# Reading an Interface on a CpXC Domain, One Substitution at a Time

Our target is a CpXC domain-containing protein from the bacterium Anaerococcus, and the sequence shown may be a single domain of it. The binder is a small protein of 63 residues. Every structure and every outcome discussed here comes from computation, and nothing has been measured at the bench.

Target sequence: MEKREKVFEITCPKCSNKFEKSLPTAIFSLGEQRDEIFQGKFADITCPSCANEFILNYRFAYTDEINLFMIVNDPAFVDKKARLAFSTGLGLIGAERKDELIKHNLRITYDYQALKEKIYIFEAGLDDRVIELMKYFIINSEDFAYKPNQIKDFIFTENKEFYLETVLNVGLKLDFSDILYETILTNYGEFTKKDRSFLVDRTWAENFLKTN

Starting binder sequence: MTFFEYLFEIVFSFSVIFDSKKLLYILIEYFKENGFSNEEIKKLFKKQLKDYGDDEELLKLLF

Folding the sequences together gives this model.
Amino acid sequence: MEKREKVFEITCPKCSNKFEKSLPTAIFSLGEQRDEIFQGKFADITCPSCANEFILNYRFAYTDEINLFMIVNDPAFVDKKARLAFSTGLGLIGAERKDELIKHNLRITYDYQALKEKIYIFEAGLDDRVIELMKYFIINSEDFAYKPNQIKDFIFTENKEFYLETVLNVGLKLDFSDILYETILTNYGEFTKKDRSFLVDRTWAENFLKTN
Amino acid sequence: MTFFEYLFEIVFSFSVIFDSKKLLYILIEYFKENGFSNEEIKKLFKKQLKDYGDDEELLKLLF
């Protein structure tokens, strides 16, 4: 398989030394890089000046041809301008490659935690829009022990479970409710399947429910 | 970075992913429609081609 690599200019976070490194921009689920991502070894950079080791967050596409999804990860996607450019770019690409784009669930992420979560969700055969709605209903339940502003992390994990961590570092494991998943799918499925969003996160779920 | 700089990088990266020269022509035409000169567009291309290790032959073909 042809490697798709790009030379990146990297600034060491410890010593500010600038150096170049060639890194892959197209990652495939059947390649070695999936395991490296989950082991914390993917994009493990050693600064040539000070020997500091760090994980580089950078733009690459992760494609799974078995489960039919593509995630473009880029730290720049925290910026609304970059997200708008992505949406515009897909419009241009769609004029030529619409069939390929439609075949895949297409998402963007801007950090490794989100990337890994999406991979777990799609490998489980689940709809990430429904997952984000589940999270919303769980943390907005009157019976839940914490309020939404107390939640630091709320992520789907490998074992079809949720991990929730509060801003005070209290960790909770939550079991996956098949009943809640199916109820959401029944009540919202006609709206989620029409949704064409690329960034599917907590803000997406809030806005989705205001509209539907 | 500017909106157009992000846009250029995004579409260029997909041209690599899909191995599509046609996407590059679409990108050039879009930038021309938005007021960019051939020299400005060539400069953006040269940066990307250098980073991907591609040669100047593609640049000559496109321009």
């Amino acid at each position: 398989m042809e490697k798709r690599e790009k030379v990146f200019e990297i600034t060491c976070p410890k010593c500010s030394n600038k150096f170049e490194k060639s890194l892959p921009t197209a990652i495939f689920s059947l390649g070695e890089q999936r395991d490296e991502i989950f082991q914390g070894k993917f994009a493990d950079i050693t600064c040539p000046s000070c020997a500091n080791e760090f994980i580089l967050n950078y733009r690459f596409a992760y494609t799974d041809e078995i489960n039919l999804f593509m995630i473009v990860n880029d730290p720049a996607f925290v910026d609304k301008k970059a997200r708008l450019a992505f949406s515009t770019g897909l419009g241009l690409i769609g004029a030529e490659r619409k069939d390929e784009l439609i075949k895949h669930n297409l998402r963007i992420t801007y950090d490794y935690q989100a990337l890994k979560e999406k991979i777990y969700i799609f490998e489980a055969g689940l709809d990430d829009r429904v997952i984000e709605l589940m999270k919303y209903f769980i943390i907005n339940s009157e019976d839940f022990a914490y309020k939404p502003n107390q939640i630091k992390d709320f992520i789907f994990t490998e074992n079809k479970e949720f991990y929730l961590e509060t801003v005070l570092n209290v960790g909770l494991k939550l079991d996956f409710s098949d009943i809640l998943y199916e109820t959401i799918l029944t009540n919202y499925g006609e709206f989620t399947k029409k949704d064409r969003s690329f960034l599917v996160d907590r803000t997406w779920a809030e806005n989705f429910l205001k509209t539907n | 970075m500017t909106f157009f700089e992000y846009l250029f990088e995004i579409v260029f990266s997909f041209s690599v992913i899909f191995d599509s020269k046609k996407l590059l022509y679409i990108l050039i035409e879009y930038f021309k429609e938005n007021g960019f000169s051939n020299e400005e567009i060539k400069k953006l291309f040269k940066k990307q081609l250098k980073d991907y290790g591609d040669d100047e032959e593609l640049l000559k073909l496109l321009f």

## The site on the target

The site mixes greasy and charged surface. Target helices offer Leu84, Ala85, Phe86, Leu92 and Ile93, with Lys81 and Glu96 among them. Nearby strands add Met70, Val72 and Lys6, and loops bring Arg4, Arg59 and Arg97. The binder's first helix makes most of the contacts, and its second and third helices supply the rest. The starting design is our first template.

## The first helix

We begin with histidine in place of Tyr6 and glutamine in place of Val16. In the template, Tyr6 lies against the target's Ala76, Lys81 and Ala82 and hydrogen-bonds to Asp79. Val16 rests on Arg4 and bonds to it through its own backbone. This variant is predicted to bind better, and it becomes the template. Yet His6 keeps only Ala82, and Gln16 just grazes Arg4. The contacts don't explain the gain, though a polar side chain may suit position 16, beside a charged arginine.

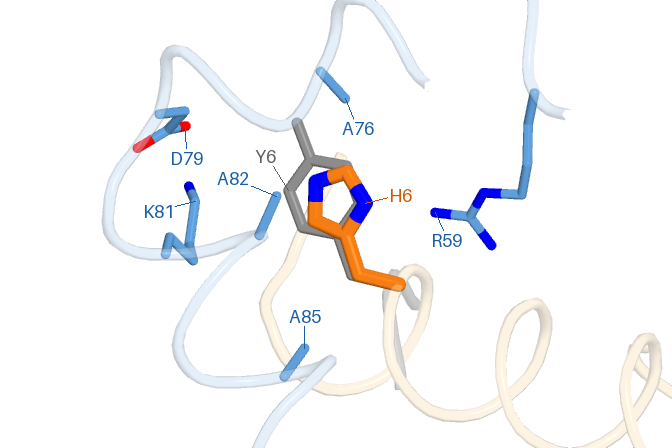
Histidine in place of the binder's Tyr6, with the old side chain in gray, the new one in orange and target residues including Asp79, Lys81 and Ala82 in blue. Dashes in these pictures mark polar contacts in a single prediction; the text follows the consensus of the predictions, so the two can differ.

The next variant carries tyrosine in place of Phe3, glutamate in place of Phe14 and tryptophan in place of Asp54. Phe3 sits against the target's Lys81, Leu84, Ala85 and Thr88; Phe14 against Met70, Val72 and Ile93. Asp54, in a loop, has no steady contact. The predicted effect is strongly negative, and the template stays. The model settles on no reliable placement, so there are no new contacts to read. Glutamate's charge among greasy residues is a likely contributor, but the three substitutions can't be separated.

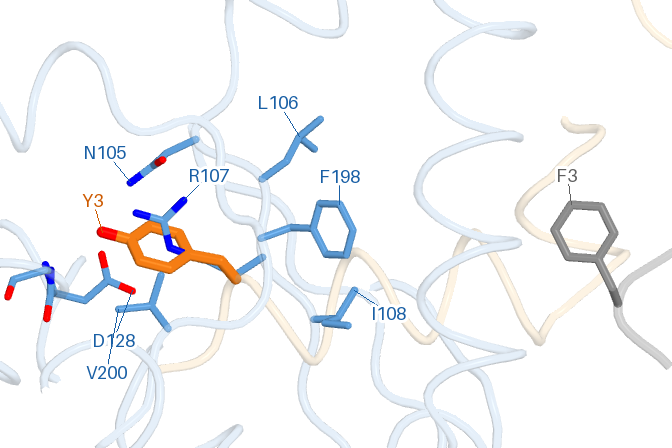
Tyrosine in place of the binder's Phe3, with the variant laid onto the earlier design's pose, near target residues including Asn105, Leu106 and Phe198.

What about a smaller side chain at position 3? Here valine replaces Phe3 and alanine replaces Thr2, which only brushes Lys81. This variant is predicted to bind worse, so the template is unchanged. Val3 holds on to Lys81 but loses Leu84, Ala85 and Thr88, and Ala2 touches nothing steadily. Met1 also loses its backbone hydrogen bond to Lys81, while Phe14 trades Val72 for Leu90. Valine is probably too small to cover what phenylalanine covers.

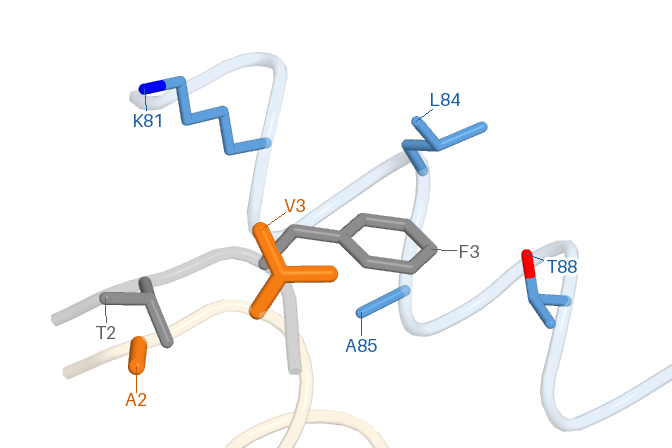
Valine in place of the binder's Phe3 and alanine in place of Thr2, beside the target's Lys81, Leu84, Ala85 and Thr88.

Now three substitutions along the same helix: aspartate in place of Glu9, threonine in place of Val11 and tryptophan in place of Phe18. Glu9 forms a salt bridge with the target's Arg59, and Val11 nestles against Gly89, Leu92 and Ile93. Phe18 contacts Ile93, Arg97, Glu100 and Leu101, and its backbone bonds to Arg97. The variant is predicted to bind far worse, and we keep the template. Its pose is too uncertain to show replacement contacts. Tryptophan may be too large for the space Phe18 fills, but its two companions could matter as much.

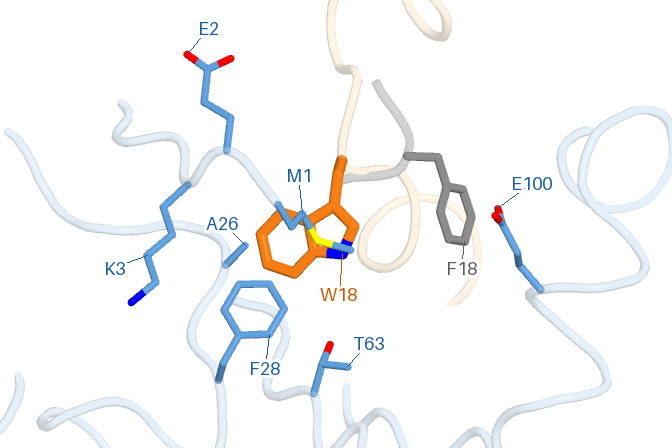
Tryptophan in place of the binder's Phe18, with the variant laid onto the earlier design's pose, near target residues including Met1, Phe28 and Glu100.

Back to position 3, this time with methionine in place of Phe3, alongside asparagine in place of Gln48, a third-helix residue that lightly touches Lys6. The prediction is much worse binding, and the template holds. Met3 keeps only Ala85, Asn48 loses its slight touch, and Tyr52 picks up Glu5. Losing the aromatic ring fits the lost contacts, although it doesn't tell us why this variant fares worse than the valine one.

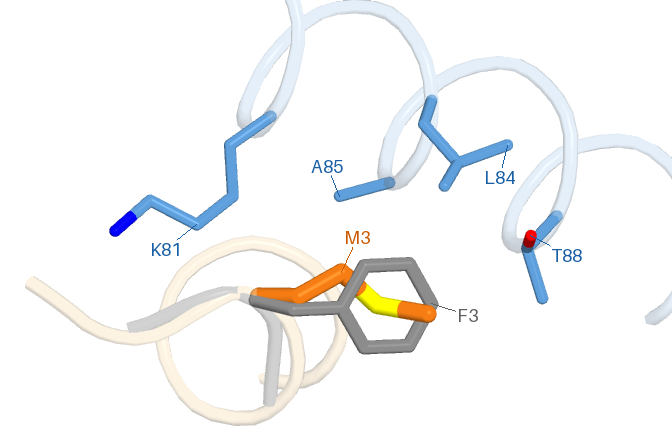
Methionine in place of the binder's Phe3, beside the target's Lys81, Leu84, Ala85 and Thr88.

The following variant has asparagine in place of His6, which rests on Ala82, and histidine in place of Phe18, with its contacts to Ile93, Arg97, Glu100 and Leu101. Again the predicted effect is negative, and large; the template carries on. No dependable pose emerges. Histidine is more polar than phenylalanine, which may suit Ile93 and Leu101 poorly, but asparagine's share is unknown.

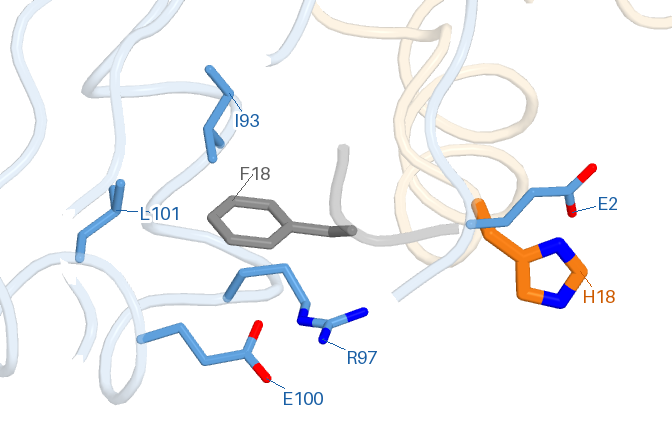
Histidine in place of the binder's Phe18, with the variant laid onto the earlier design's pose, near the target's Glu2, Ile93, Arg97, Glu100 and Leu101.

Histidine in place of Phe18 returns, now with methionine in place of Ile10, a residue that touches the target's Arg59, Ala85 and Phe86. This variant, too, is predicted to bind far worse, so nothing is carried forward. This time there is a pose to read, but the binder sits differently: Met10 meets Gly89, Leu90 and Ile93, and His18 lands on Lys81. The loss again fits a need for a greasier side chain at position 18, without proving it.

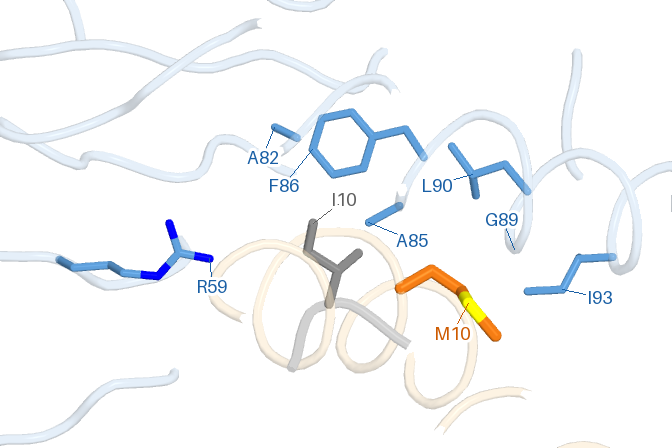
Methionine in place of the binder's Ile10, with target residues including Arg59, Phe86, Gly89 and Ile93.

## Aromatic and charged contacts across the helices

Leucine now goes in three places at once: in place of Phe18, of Tyr30 and of Tyr52. Tyr30, in the second helix, leans on the target's Leu92, and Tyr52, in the third, lies against Lys6. The variant is predicted to bind far worse, and the template remains. Its placement is unreliable, so individual contacts can't be compared. Leucine is greasy but not aromatic, so the loss of three rings together is a reasonable suspect.

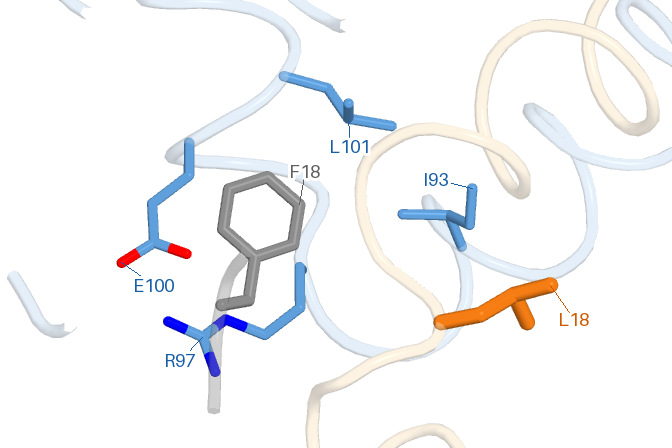
Leucine in place of the binder's Phe18, with the variant laid onto the earlier design's pose, near the target's Ile93, Arg97, Glu100 and Leu101.

Consider next isoleucine in place of Thr2, lysine in place of Leu7 and aspartate in place of Glu9. Leu7 touches Ala85, Thr88 and Leu92; Thr2 brushes Lys81, and Glu9 pairs with Arg59. Predicted binding drops sharply, leaving the template as it was. With no trustworthy pose, the best inference is that lysine's charge sits badly near Ala85 and Leu92.

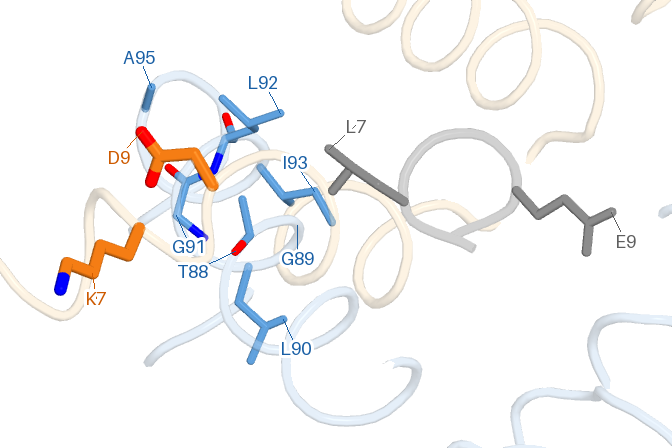
Lysine in place of the binder's Leu7 and aspartate in place of Glu9, with the variant laid onto the earlier design's pose, near target residues including Thr88, Leu92 and Ile93.

A quieter-looking pair follows: aspartate in place of Glu9, and phenylalanine in place of Tyr52. The first keeps the negative charge facing Arg59 on a shorter side chain; the second keeps the ring beside Lys6 but drops the hydroxyl. The predicted effect is nonetheless strongly negative, and the template stands. The model gives no firm pose, and nothing in the template's contacts accounts for so large a loss.

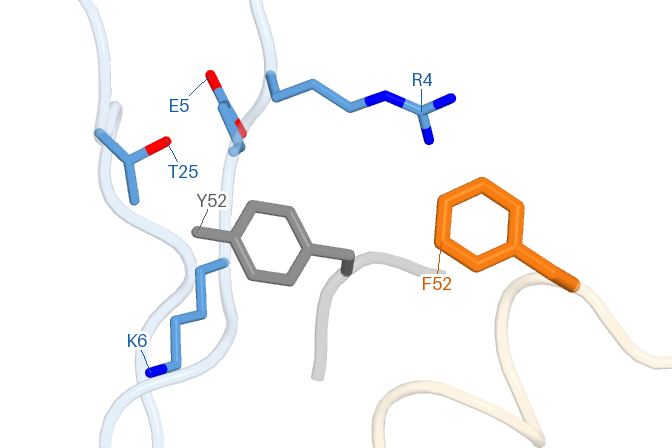
Phenylalanine in place of the binder's Tyr52, with the variant laid onto the earlier design's pose, near the target's Arg4, Glu5, Lys6 and Thr25.

## The middle of the first helix and its far end

This variant combines isoleucine in place of Val11, aspartate in place of Phe14 and serine in place of Asp54. Val11 touches Gly89, Leu92 and Ile93, Phe14 meets Met70, Val72 and Ile93, and Asp54 has no steady partner. It is predicted to bind much worse, so we keep the template. The binder shifts to another pose. There Ile11 contacts Val72 and Phe86, with a backbone hydrogen bond to Arg59, while Asp14 merely brushes Lys6 and Ser54 remains idle. A charged residue at 14 is probably ill-suited to greasy neighbors.

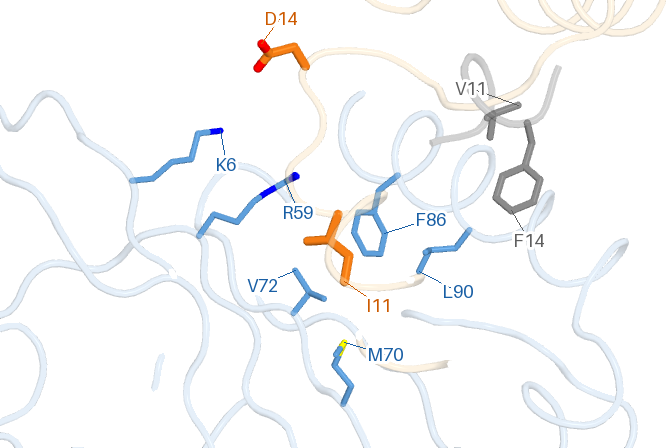
Isoleucine in place of the binder's Val11 and aspartate in place of Phe14, with the old binder laid onto the new pose, near target residues including Arg59, Val72 and Phe86.

Two glutamates come next, in place of Gln16 and of Ser20. Gln16 grazes Arg4, and Ser20, in a loop, has light contact with Glu96 and Arg97. Binding is predicted to be far worse; the template survives. No clear pose is available. A new negative charge at 20 may be repelled by Glu96, though the pair leaves that unproven.

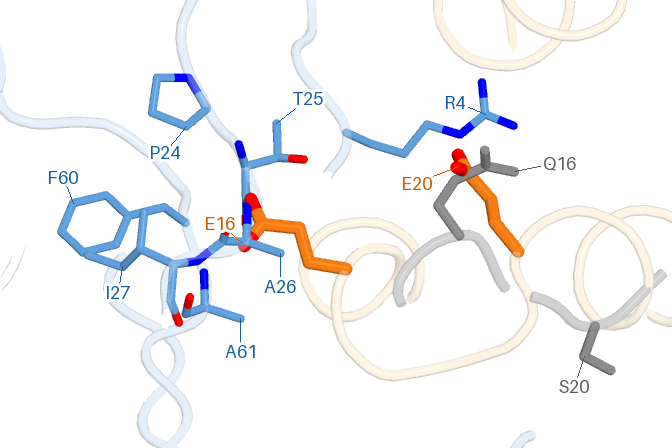
Glutamate in place of the binder's Gln16 and Ser20, with the variant laid onto the earlier design's pose, near target residues including Arg4, Thr25 and Ala26.

## The second helix and its neighbors

Isoleucine in place of Lys22, lysine in place of Tyr30 and phenylalanine in place of Tyr52 make up the next variant. Lys22 forms a salt bridge with the target's Glu96, Tyr30 covers Leu92, and Tyr52 sits by Lys6. The prediction is a large loss, and the template does not change. The pose can't be relied on. Isoleucine has no charge to offer Glu96, which may be part of the cause.

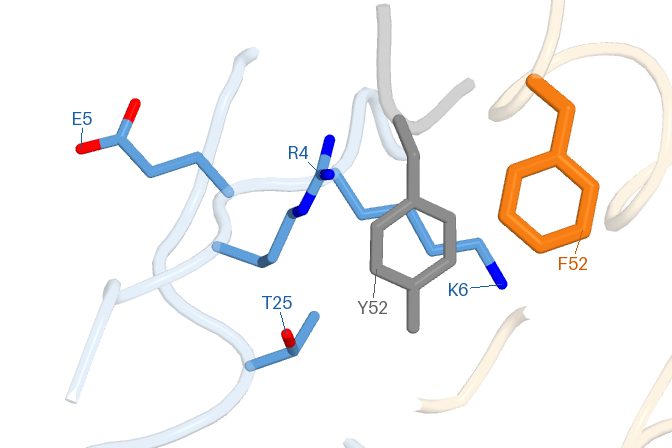
Phenylalanine in place of the binder's Tyr52, with the variant laid onto the earlier design's pose, near the target's Arg4, Glu5, Lys6 and Thr25.

Two modest trims follow: leucine in place of Phe3 and valine in place of Ile10. Phe3 touches Lys81, Leu84, Ala85 and Thr88; Ile10 touches Arg59, Ala85 and Phe86. The variant is predicted to bind far worse, and the template stays put. Leu3 loses only Thr88, while Val10 keeps only Phe86. Met1's backbone bond to Lys81 disappears, as does Ile26's contact with Leu92. Phe14 gives up Val72 but gains Phe86 and Leu90. Smaller side chains probably fill the surface less well, though the size of the loss seems greater than these contacts suggest.

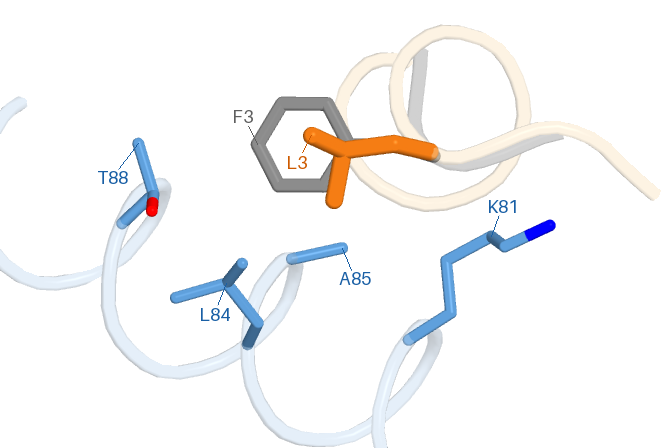
Leucine in place of the binder's Phe3, beside the target's Lys81, Leu84, Ala85 and Thr88.

We turn to histidine in place of Lys22 and asparagine in place of Asp51. Lys22 has its salt bridge to Glu96. Asp51 touches Lys6 and shares a backbone-to-backbone hydrogen bond with Val7. The predicted effect is negative, so the template is retained. His22 still touches Glu96 but without the salt bridge, and Asn51 keeps Lys6 but loses the Val7 bond. New contacts from Ser20 and Leu23 to Glu96, and from Tyr52 to Glu5, don't make up for this. Weaker charge pairing at 22 is a plausible reason.

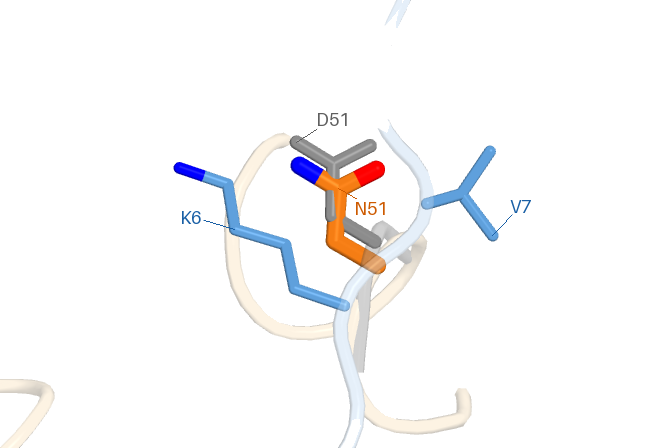
Asparagine in place of the binder's Asp51, beside the target's Lys6 and Val7.

## The strand side and the charged rim

Here isoleucine stands in place of Ser13, asparagine in place of Asp19 and phenylalanine in place of Tyr52. Ser13 and Asp19 have no steady contact with the target, and Tyr52 lies on Lys6. This variant is predicted to bind better and becomes the new template. Ile13 now reaches Thr25 and Arg59, Phe52 stays on Lys6, and Asn19 still touches nothing. The larger, greasier side chain at 13 is the likeliest contributor, but the three arrive together.

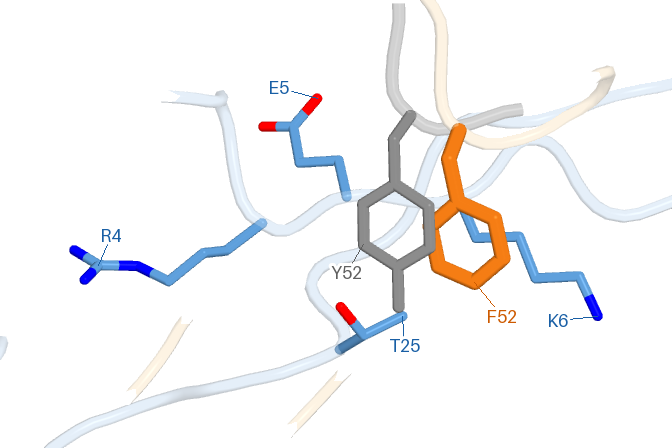
Phenylalanine in place of the binder's Tyr52, beside the target's Arg4, Glu5, Lys6 and Thr25.

On this template we place aspartate in place of Glu9, proline in place of Leu23 and arginine in place of Ile26. Glu9 now pairs with both Lys6 and Arg59, Leu23 touches Ile93 and Glu96, and Ile26 touches Leu92 and Glu96. The variant is predicted to bind worse, and the template is kept. Asp9 preserves both salt bridges. Pro23 only skims Ile93, and Arg26 keeps Leu92 alone. Gln16's side chain gains hydrogen bonds to Thr25 and to the backbone of Glu5, and Phe14 gains Phe86. Against that, Ile13 loses Thr25, Ile17 loses Ala26, and Phe18 loses its backbone bond to Arg97. The smaller proline probably accounts for some of the lost contact.

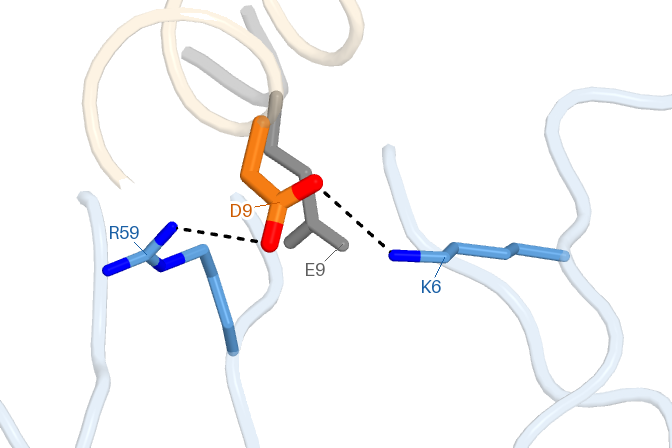
Aspartate in place of the binder's Glu9, beside the target's Lys6 and Arg59.

## The best design

The best design is therefore the current template, with His6, Ile13, Gln16, Asn19 and Phe52. It is predicted to bind far better than the starting design, and its modelled interface is confident.

Best binder sequence: MTFFEHLFEIVFIFSQIFNSKKLLYILIEYFKENGFSNEEIKKLFKKQLKDFGDDEELLKLLF

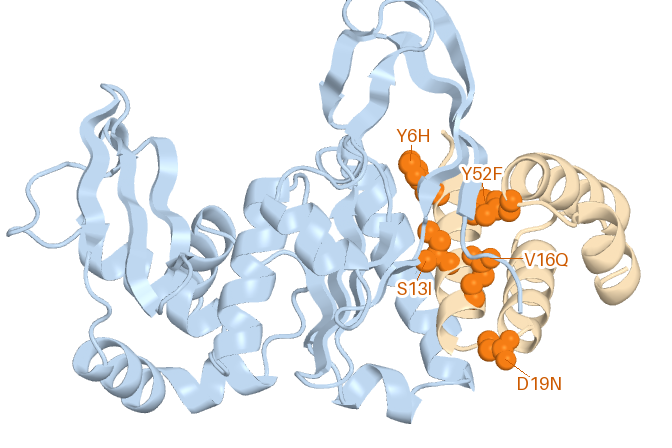
The whole complex, with the target in pale blue, the binder in pale orange and the side chains that differ from the start as orange spheres.

## What this target wants from a binder

The predictions favor a greasy first helix with aromatic residues at key points. Phenylalanine at position 3 covers Lys81, Leu84, Ala85 and Thr88, and every variant with tyrosine, valine, methionine or leucine there is predicted to bind worse. Phenylalanine at 18 serves Ile93, Arg97, Glu100 and Leu101, and the variants with tryptophan, histidine or leucine all do much worse. Each of these substitutions had company, so the pattern is suggestive rather than proven.

Position 14 faces Met70, Val72 and Ile93 and seems to want a greasy side chain; both variants with an acid there lose heavily. Leucine at 7 and isoleucine at 10 also look worth keeping, and isoleucine at 13 is a promising addition beside Thr25 and Arg59.

Charge belongs at the rim. Glutamate at 9 answers Lys6 and Arg59. Aspartate appears there only in losing variants, but it can preserve both salt bridges, so its own cost is unclear. Lysine at 22 answers Glu96, and aspartate at 51 sits well by Lys6 and Val7. Glutamine at 16 arrives with a predicted gain, while glutamate there appears only in a losing pair.

At 52, phenylalanine appears in both losing and winning company, so it looks tolerable beside Lys6 but is not a proven improvement. In the second helix, the predictions favor keeping Leu23, Ile26 and Tyr30 against Leu92, Ile93 and Glu96. Above all, they advise against placing charge on the greasy center, shrinking its large side chains, or adding negative charge near Glu96.